# Mutating a nanobody against ribosomal protein uL24

The target was the bacterial large ribosomal subunit protein uL24.

Target sequence: MKVKIHKGDTVEVISGRREDKGKRGEVIRVLPDEGRVVVQGVNLRTKHQRQVQAQGRTINPGLVKFEAPIHISNVMLVCPKCGKATRVGINRQAEKAVRVCKKCQAVIDD

Starting nanobody, numbered sequentially along the chain: EVQLLESGGGEVQPGGSLRLSCAASGFTISEASMSWYRQAPGKQREWVSTITSDGDIYYAESVKGRFTISRDNAKNTLYLQMSSLRAEDTAVYYCAALFYEDDDDDDDFIITGLYWGQGTLVTVKP

The predicted pose of the binder on its target:
């Protein structure tokens, strides 16, 4: 199934973790086989950075935050034209499929 | 056969006004979502404004408060009233008709047609 959300889109979190609901962020990666996306500042998790020695210096271990993937059903596109969180339609009549905002009905993919 | 014919373009001084028209044939204008787009030389086409089939109206931020979209169902004609025109408004203006079917489920809506006019040139003198 093709994912309608692209890298670089702004999305709004509509479900999932309570601290993330309502956040808007840029999609930094799309995982189409899983139907998941990585959104800047959303679904933050913590991992341990191991201690690293380089040229006699110690890079201290610590907790590093990173964005974990979330399923596309948890987000909605923020239309770059009208600024509203929206579903999109696909116009397949053109040689290349283009996305259309359901609310303002503008073509998004020029 | 859906056809859209824009008119009303021309030259105008900064701060001036123009009214663009888009005469529609082959469909009833209230059945479609009607939009204006514009394309300046060497730039990508830019969305300007939409009036949906339900009558909801949207504007690009760059024209909000200066442009007014409307339609006259008796004349089957879409309008764009432009005021307080600026040099950056210089472009070819296009009328577009979007046809769609809304699914009752939570799925996205289905686009069944997207049609364009040939455009009308608006030039705002420096």
């Amino acid at each position: 199934m093709k994912v309608k959300i692209h890298k670089g889109d702004t999305v709004e979190v509509i479900s999932g973790r309570r601290e993330d609901k309502g956040k808007r962020g840029e999609v930094i990666r799309v995982l189409p086989d899983e139907g998941r996306v990585v959104v800047q500042g959303v679904n933050l998790r913590t991992k341990h950075q191991r201690q690293v020695q380089a040229q006699g210096r110690t890079i201290n271990p610590g907790l590093v935050k990173f964005e974990a993937p979330i399923h596309i059903s948890n987000v909605m596109l923020v239309c770059p034209k009208c600024g509203k969180a929206t579903r999109v339609g696909i116009n397949r009549q053109a040689e290349k499929a283009v996305r259309v905002c359901k609310k303002c009905q503008a073509v998004i993919d020029d | 056969e859906v056809q859209l014919l824009e008119s009303g373009g021309g030259e105008v001084q900064p701060g001036g006004s123009l009214r663009l028209s888009c005469a529609a044939s082959g469909f009833t204008i209230s059945e479609a979502s009607m939009s204006w787009y514009r394309q300046a030389p060497g730039k990508q086409r830019e969305w300007v404004s939409t009036i949906t089939s339900d009558g909801d109206i949207y504007y690009a931020e760059s024209v909000k408060g200066r442009f007014t979209i409307s339609r006259d169902n008796a004349k089957n004609t879409l309008y764009l009233q432009m005021s307080s025109l600026r040099a950056e408004d210089t472009a070819v203006y296009y009328c577009a008709a979007l046809f769609y079917e809304d699914d009752d489920d939570d799925d996205d809506f289905i686009i069944t047609g997207l049609y364009w006019g040939q455009g009308t040139l608006v030039t705002v003198k420096p």

All structures and binding changes here were computed rather than measured, with each outcome reflecting how a model judged the variant's predicted interface.

## Round 1: Thr50 to Glu and Phe109 to Ile

In the binder's CDR2, Thr50 lay against target Cys104 and hydrogen-bonded to its backbone, while Phe109 in CDR3 covered target Val88, Gly89, Val100 and Lys102. With Glu and Ile in their places, the binder ended up with far worse predicted binding, and the starting design remained the template.

The variant could not be placed reliably on the target. A charge beside the target backbone or the loss of a broad aromatic face could each have been responsible.

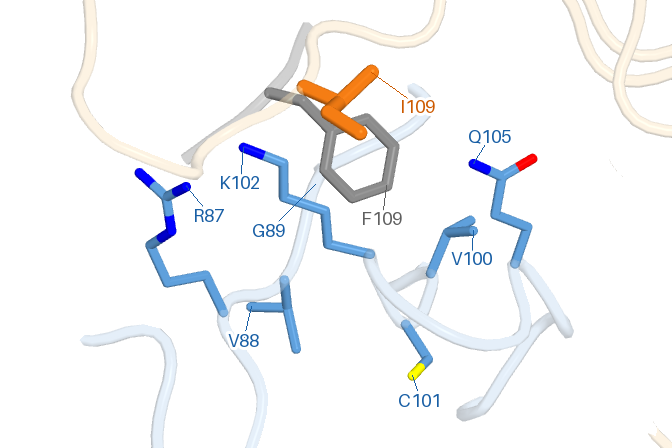
Phe109 (gray) to Ile (orange), overlaid on the earlier pose, with target residues including Val88, Val100 and Lys102 in blue. Only one of the repeated predictions is pictured each time, with dashes for its possible hydrogen bonds; only those that persist from model to model count as bonds in the text.

## Round 2: Tyr58 to Arg and Ile111 to Arg

Binder Tyr58 touched target Lys103 and Cys104, hydrogen-bonding to the lysine's backbone. Binder Ile111 rested on target Gly89, Ile90, Asn91 and Val100. The double Arg variant was dropped, as it was predicted to bind far worse.

No dependable pose emerged. A charged side chain plausibly suited the strand surface under position 111 poorly, though the loss of Tyr58 may also have mattered.

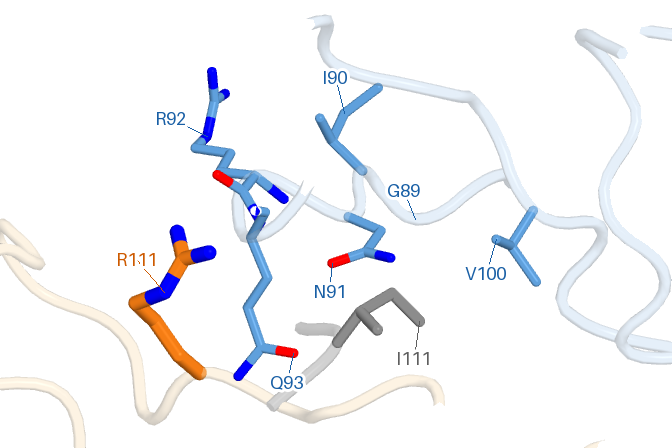
Ile111 to Arg, overlaid on the earlier pose, near target Gly89, Ile90, Asn91 and Val100.

## Round 3: Phe109 to Ser and Ile110 to Thr

Binder Phe109 covered the patch around target Val88 and Val100, whereas its neighbor Ile110 had no lasting contact. For this variant, predicted affinity fell far below the template's.

Its position on the target was uncertain. Since only Phe109 had been engaged, exchanging its ring for a small polar group was the likelier cause.

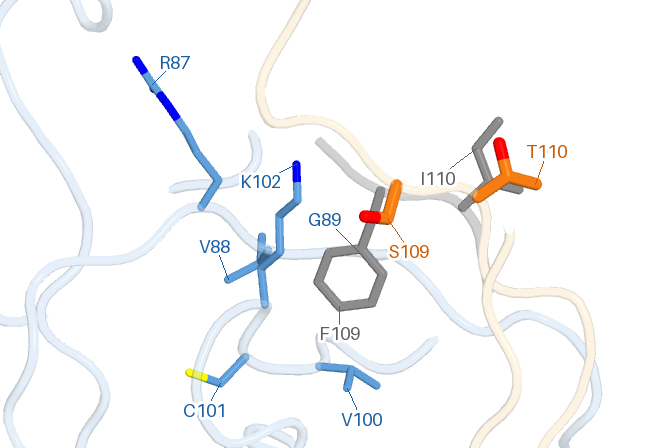
Phe109 to Ser and Ile110 to Thr, with target Val88, Gly89, Val100 and Lys102.

## Round 4: Leu98 to Gln and Asp108 to Asn

In the binder's CDR3, Leu98 sat against target Val100 and Gln105, and Asp108 only grazed target Arg87. With both changed to amides, the binder ended up binding worse in the prediction.

There was no trustworthy pose to inspect. Polar Gln may have been a poorer partner for the target valine, but the mutations were not separated.

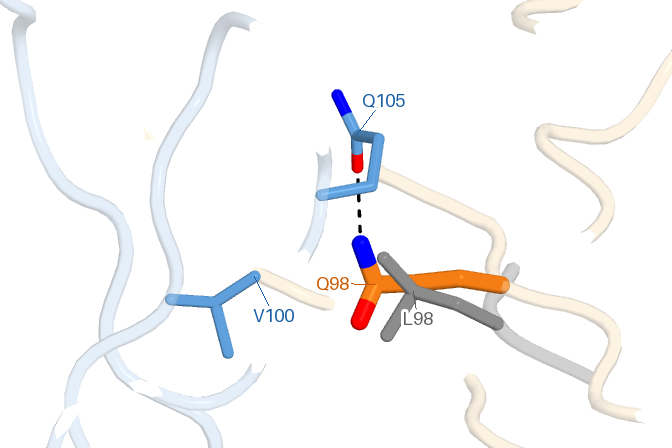
Leu98 to Gln beside target Val100 and Gln105.

## Round 5: Ser53 to Arg and Ile111 to Trp

Binder Ser53, in CDR2, had no stable contact, while Ile111 lay on target Gly89 to Asn91 and Val100. This variant was a keeper, predicted to bind better, and became the template.

Trp111 touched target Ile90, Asn91, Val98 and Val100, hydrogen-bonded to the Val98 backbone and paired backbone to backbone with Ile90. Binder Ile110 reached target Arg92, while binder Asp102 and Thr112 lost their links to target Lys102 and Gln93. Arg53 stayed unengaged, so Trp's added bonds were the more likely, though unproven, source of the gain.

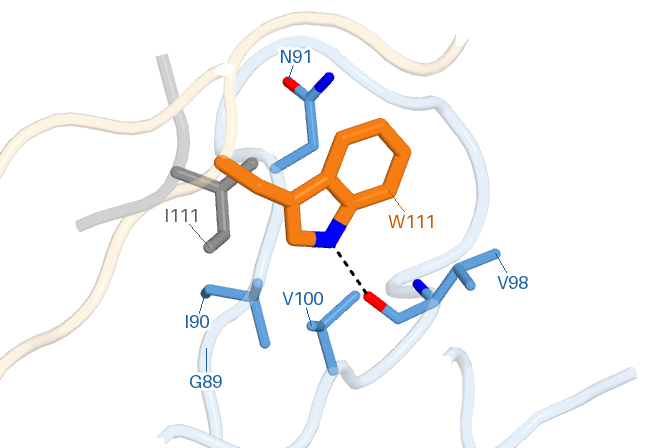
Ile111 to Trp among target Ile90, Asn91, Val98 and Val100.

## Round 6: Ile29 to Phe and Trp111 to Val

Binder Ile29, in CDR1, had no regular partner on the target, and Trp111 held the contacts just described. For this pair of mutations, predicted affinity rose, and both entered the template.

Val111 touched the same residues as the original Ile. Binder Asp102 regained its salt bridge to target Lys102, Phe109 reached target Cys101, and the Leu114 backbone bonded to target Gln93, although binder Ser33 and Ile110 lost some packing. The smaller side chain may have let CDR3 settle better, or Phe29 may have helped indirectly.

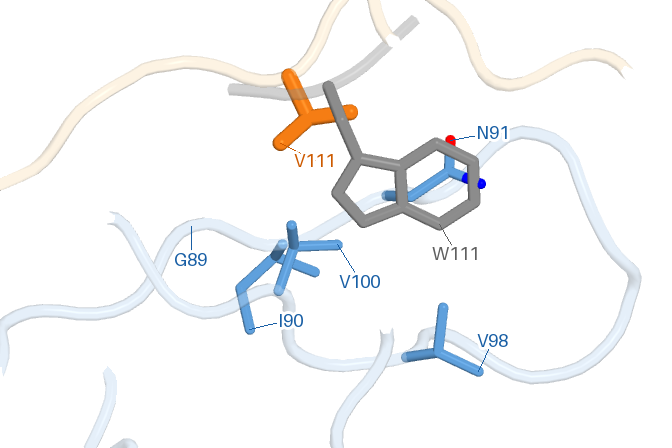
Trp111 to Val among target Gly89, Ile90, Asn91, Val98 and Val100.

## Round 7: Gly113 to Leu and Tyr115 to Arg

Both binder residues, late in CDR3, only brushed target Gln93. After these mutations, the binder ended up with worse predicted binding.

The replacements were equally peripheral. The binder's Thr112 backbone bonded to target Gln93, but Thr52 left target Gln105 and Val111 left target Gly89. Removing a flexible glycine may have shifted the loop.

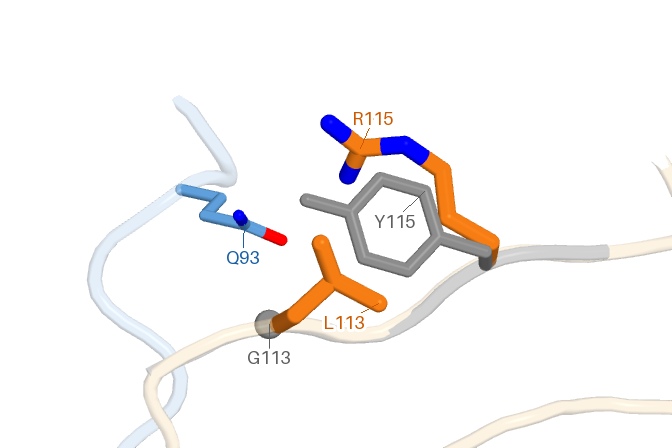
Gly113 to Leu and Tyr115 to Arg near target Gln93.

## Round 8: Thr50 to Ile and Asp107 to Pro

Binder Thr50 hydrogen-bonded to the target Cys104 backbone, and Asp107 in CDR3 now formed a salt bridge with target Arg87. The variant was discarded, with far worse modelled binding.

It had no reliable pose. Ile lacks threonine's hydroxyl, and Pro removes a charge while restricting the backbone, so either could have hurt.

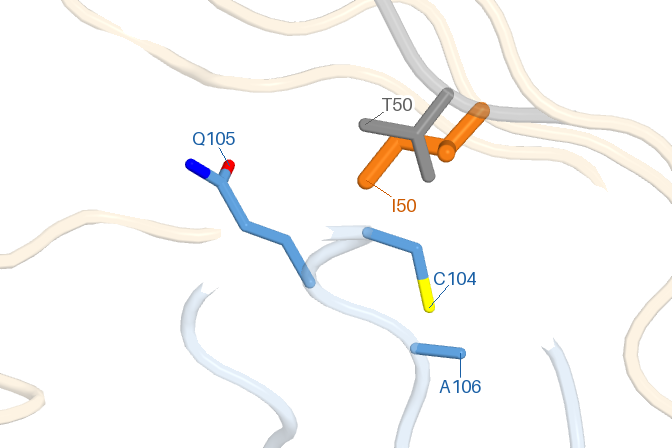
Thr50 to Ile beside target Cys104, Gln105 and Ala106.

## Round 9: Leu114 to Asp

Binder Leu114 contacted target Gln93 through a backbone hydrogen bond. For the Asp variant, computed affinity fell relative to the template.

Asp114 bonded to target Asn91, and Val111 paired with the target Ile90 backbone. However, binder Tyr37 lost its bond to the target Val107 backbone, and Thr52 and Leu98 lost packing against target Gln105 and Val100, respectively. The new local bonds apparently came at the expense of the wider fit.

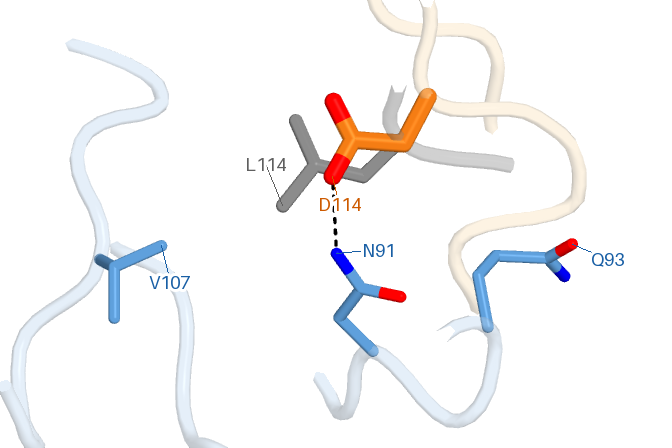
Leu114 to Asp with target Asn91, Gln93 and Val107.

## Round 10: Tyr58 to Phe and Leu114 to Asn

Binder Tyr58 now lay against target Lys84, Lys103 and Cys104, and Leu114 bonded to target Gln93. With these mutations, the binder ended up binding far worse in the model.

Phe58 kept the ring's contacts, while Asn114 only skimmed the target. Binder Thr112 took over the bond to target Gln93, and Val111 lost target Gly89. These modest shifts did not explain so large a fall, though round 9 also suggested that Leu114 mattered.

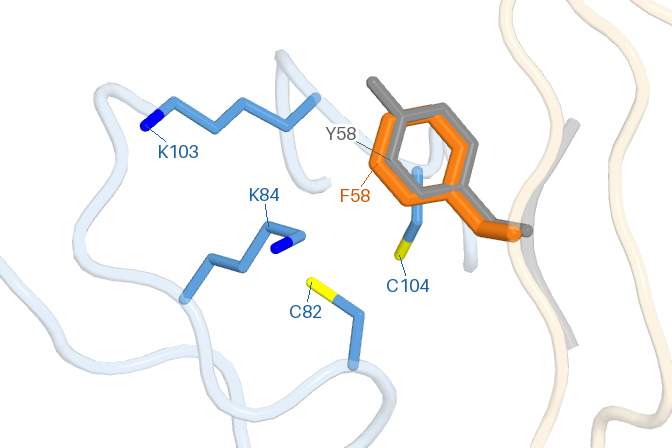
Tyr58 to Phe with target Lys84, Lys103 and Cys104.

## Round 11: Leu98 to Met

Binder Leu98 touched target Val100 and Gln105. The Met variant was dropped, being predicted to bind worse.

Met kept both contacts, but binder Tyr100 lost its hydrogen bond to target Gln105. Because both side chains are hydrophobic, leucine's branched shape probably mattered.

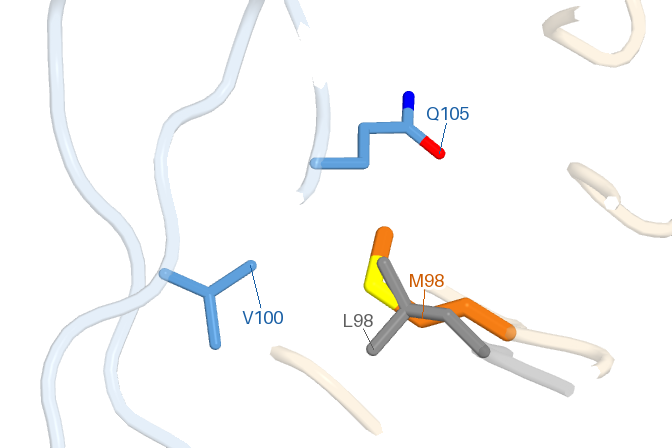
Leu98 to Met beside target Val100 and Gln105.

## Round 12: Asp102 to Gly and Tyr115 to Leu

Binder Asp102 formed a salt bridge with target Lys102, and Tyr115 grazed target Gln93. For this variant, predicted affinity stayed about level, and the template was unchanged.

Neither replacement held a contact, but the binder's Asp106 backbone bonded to target Lys102. The salt bridge seemed dispensable, or else was compensated for.

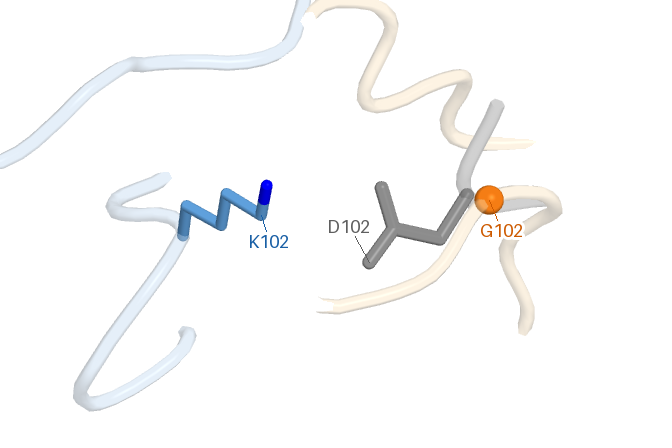
Asp102 to Gly near target Lys102.

## Round 13: Tyr58 to Glu

The binder's Tyr58 ring rested on target Lys84, Lys103 and Cys104. With Glu there, the binder ended up with weaker predicted binding.

Glu58 formed a salt bridge with target Lys84 but lost contact with Lys103. Lysine has a long hydrocarbon stem, and covering it with a ring may have been worth more than pairing charges.

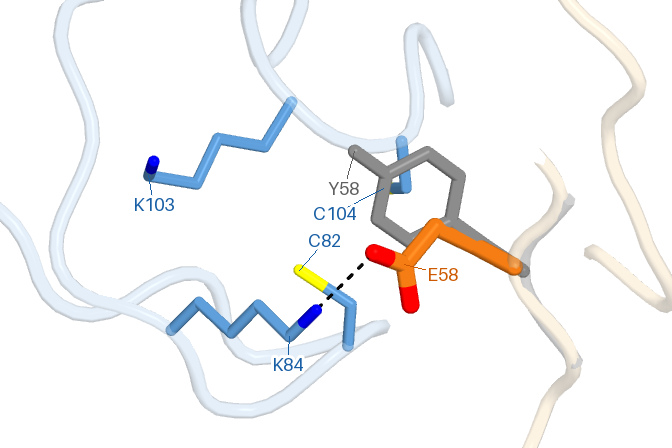
Tyr58 to Glu with target Lys84, Lys103 and Cys104.

## Round 14: Ser33 to Gly

Binder Ser33, in CDR1, hydrogen-bonded to target Gln105. The Gly variant was predicted to bind better and was kept as the template.

Gly33 scarcely reached target Gln105, but binder Thr50 now pressed against it. Removing the side chain probably gave the glutamine room to settle, outweighing the lost bond.

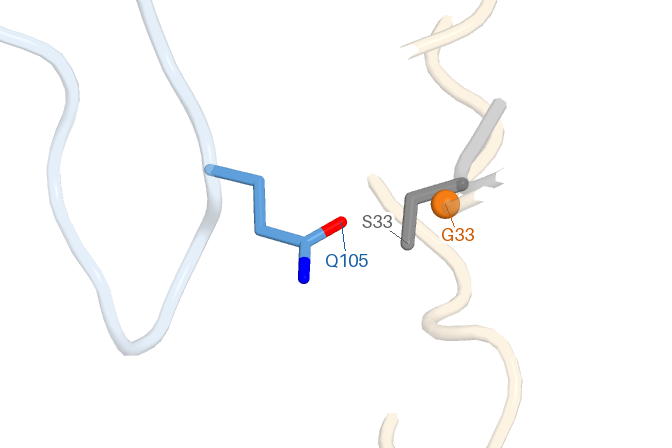
Ser33 to Gly beside target Gln105.

## Round 15: Asp108 to Arg and Val111 to Met

Binder Asp108 now formed a salt bridge with target Lys4, and Val111 covered target Gly89 to Asn91 and Val100. For this variant, expected affinity fell steeply.

Arg108 found no stable partner, Met111 lost target Ile90, and Phe109 lost target Cys101. Charge reversal near a lysine and a poorer fit on the strand could both have contributed.

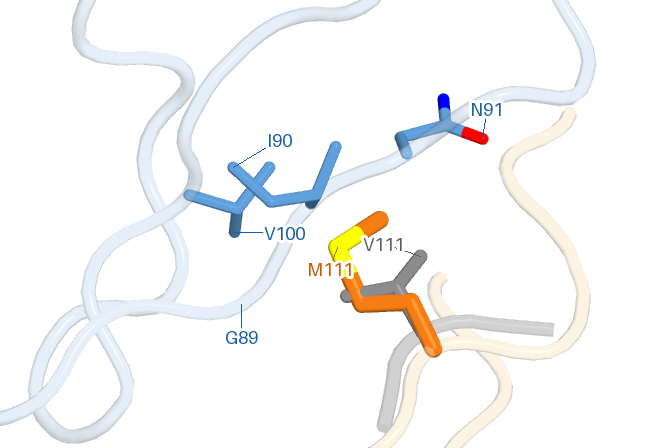
Val111 to Met among target Gly89, Ile90, Asn91 and Val100.

## Round 16: Leu98 to Tyr and Asp108 to Asn

Binder Leu98 touched target Val100 and Gln105, while Asp108 paired with target Lys4. This variant was rejected, with far worse predicted binding.

Asn108 lost the salt bridge. Tyr98 kept leucine's partners, but binder Tyr100 came away from target Gln105 and Phe109 from target Val100. The bulky ring likely displaced its neighbors, although the lost charge may have added to the damage.

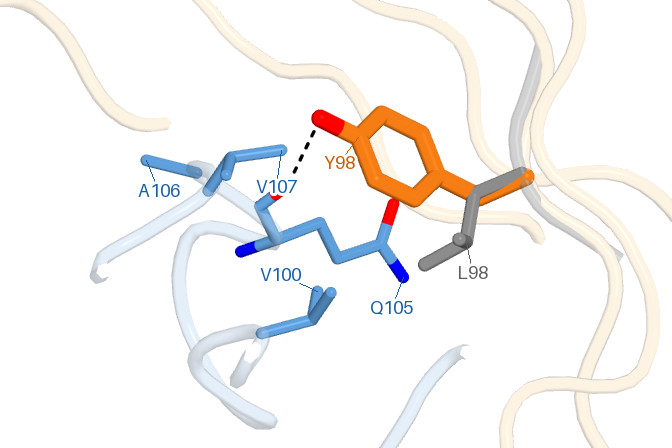
Leu98 to Tyr with target Val100, Gln105, Ala106 and Val107.

## The resulting design

The best design came from round 14 and carried Ile29 to Phe, Ser33 to Gly, Ser53 to Arg and Ile111 to Val. It was predicted to bind far better than the start, with a confidently modelled interface.

Final sequence: EVQLLESGGGEVQPGGSLRLSCAASGFTFSEAGMSWYRQAPGKQREWVSTITRDGDIYYAESVKGRFTISRDNAKNTLYLQMSSLRAEDTAVYYCAALFYEDDDDDDDFIVTGLYWGQGTLVTVKP

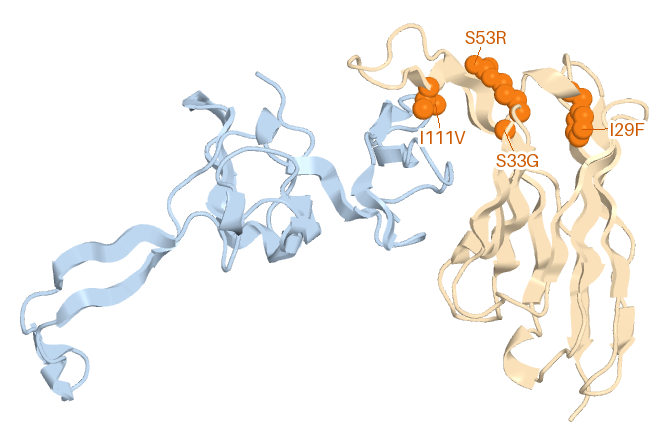
The final complex, with the target pale blue, the binder pale orange and side chains that differ from the start as orange spheres.

## What this target wants from a binder

The predictions favored hydrophobic CDR3 side chains around target Val100 and the strand from Val88 to Asn91: Leu at binder position 98, aromatic Phe at 109 and compact Val at 111. Trp also served at 111, so size alone was no barrier there. Variants with Arg or Met at 111, or any replacement tried at 98 or 109, fared worse, though mostly alongside a second mutation.

Around target Lys103 to Val107, they favored Thr50 with its hydroxyl, the Tyr58 ring and a tiny Gly33 beside target Gln105. Binder Thr52, Tyr100 and the framework residues Tyr37 and Trp47 also held this stretch but were never varied. Elsewhere, they supported keeping binder Leu114 and, less certainly, an acidic Asp108 near target Lys4, whereas the Asp102 salt bridge appeared optional.

The changes to avoid were those that put charge at packing positions or disturbed neighboring contacts. In these predictions, a new hydrogen bond or salt bridge did not by itself make a better binder.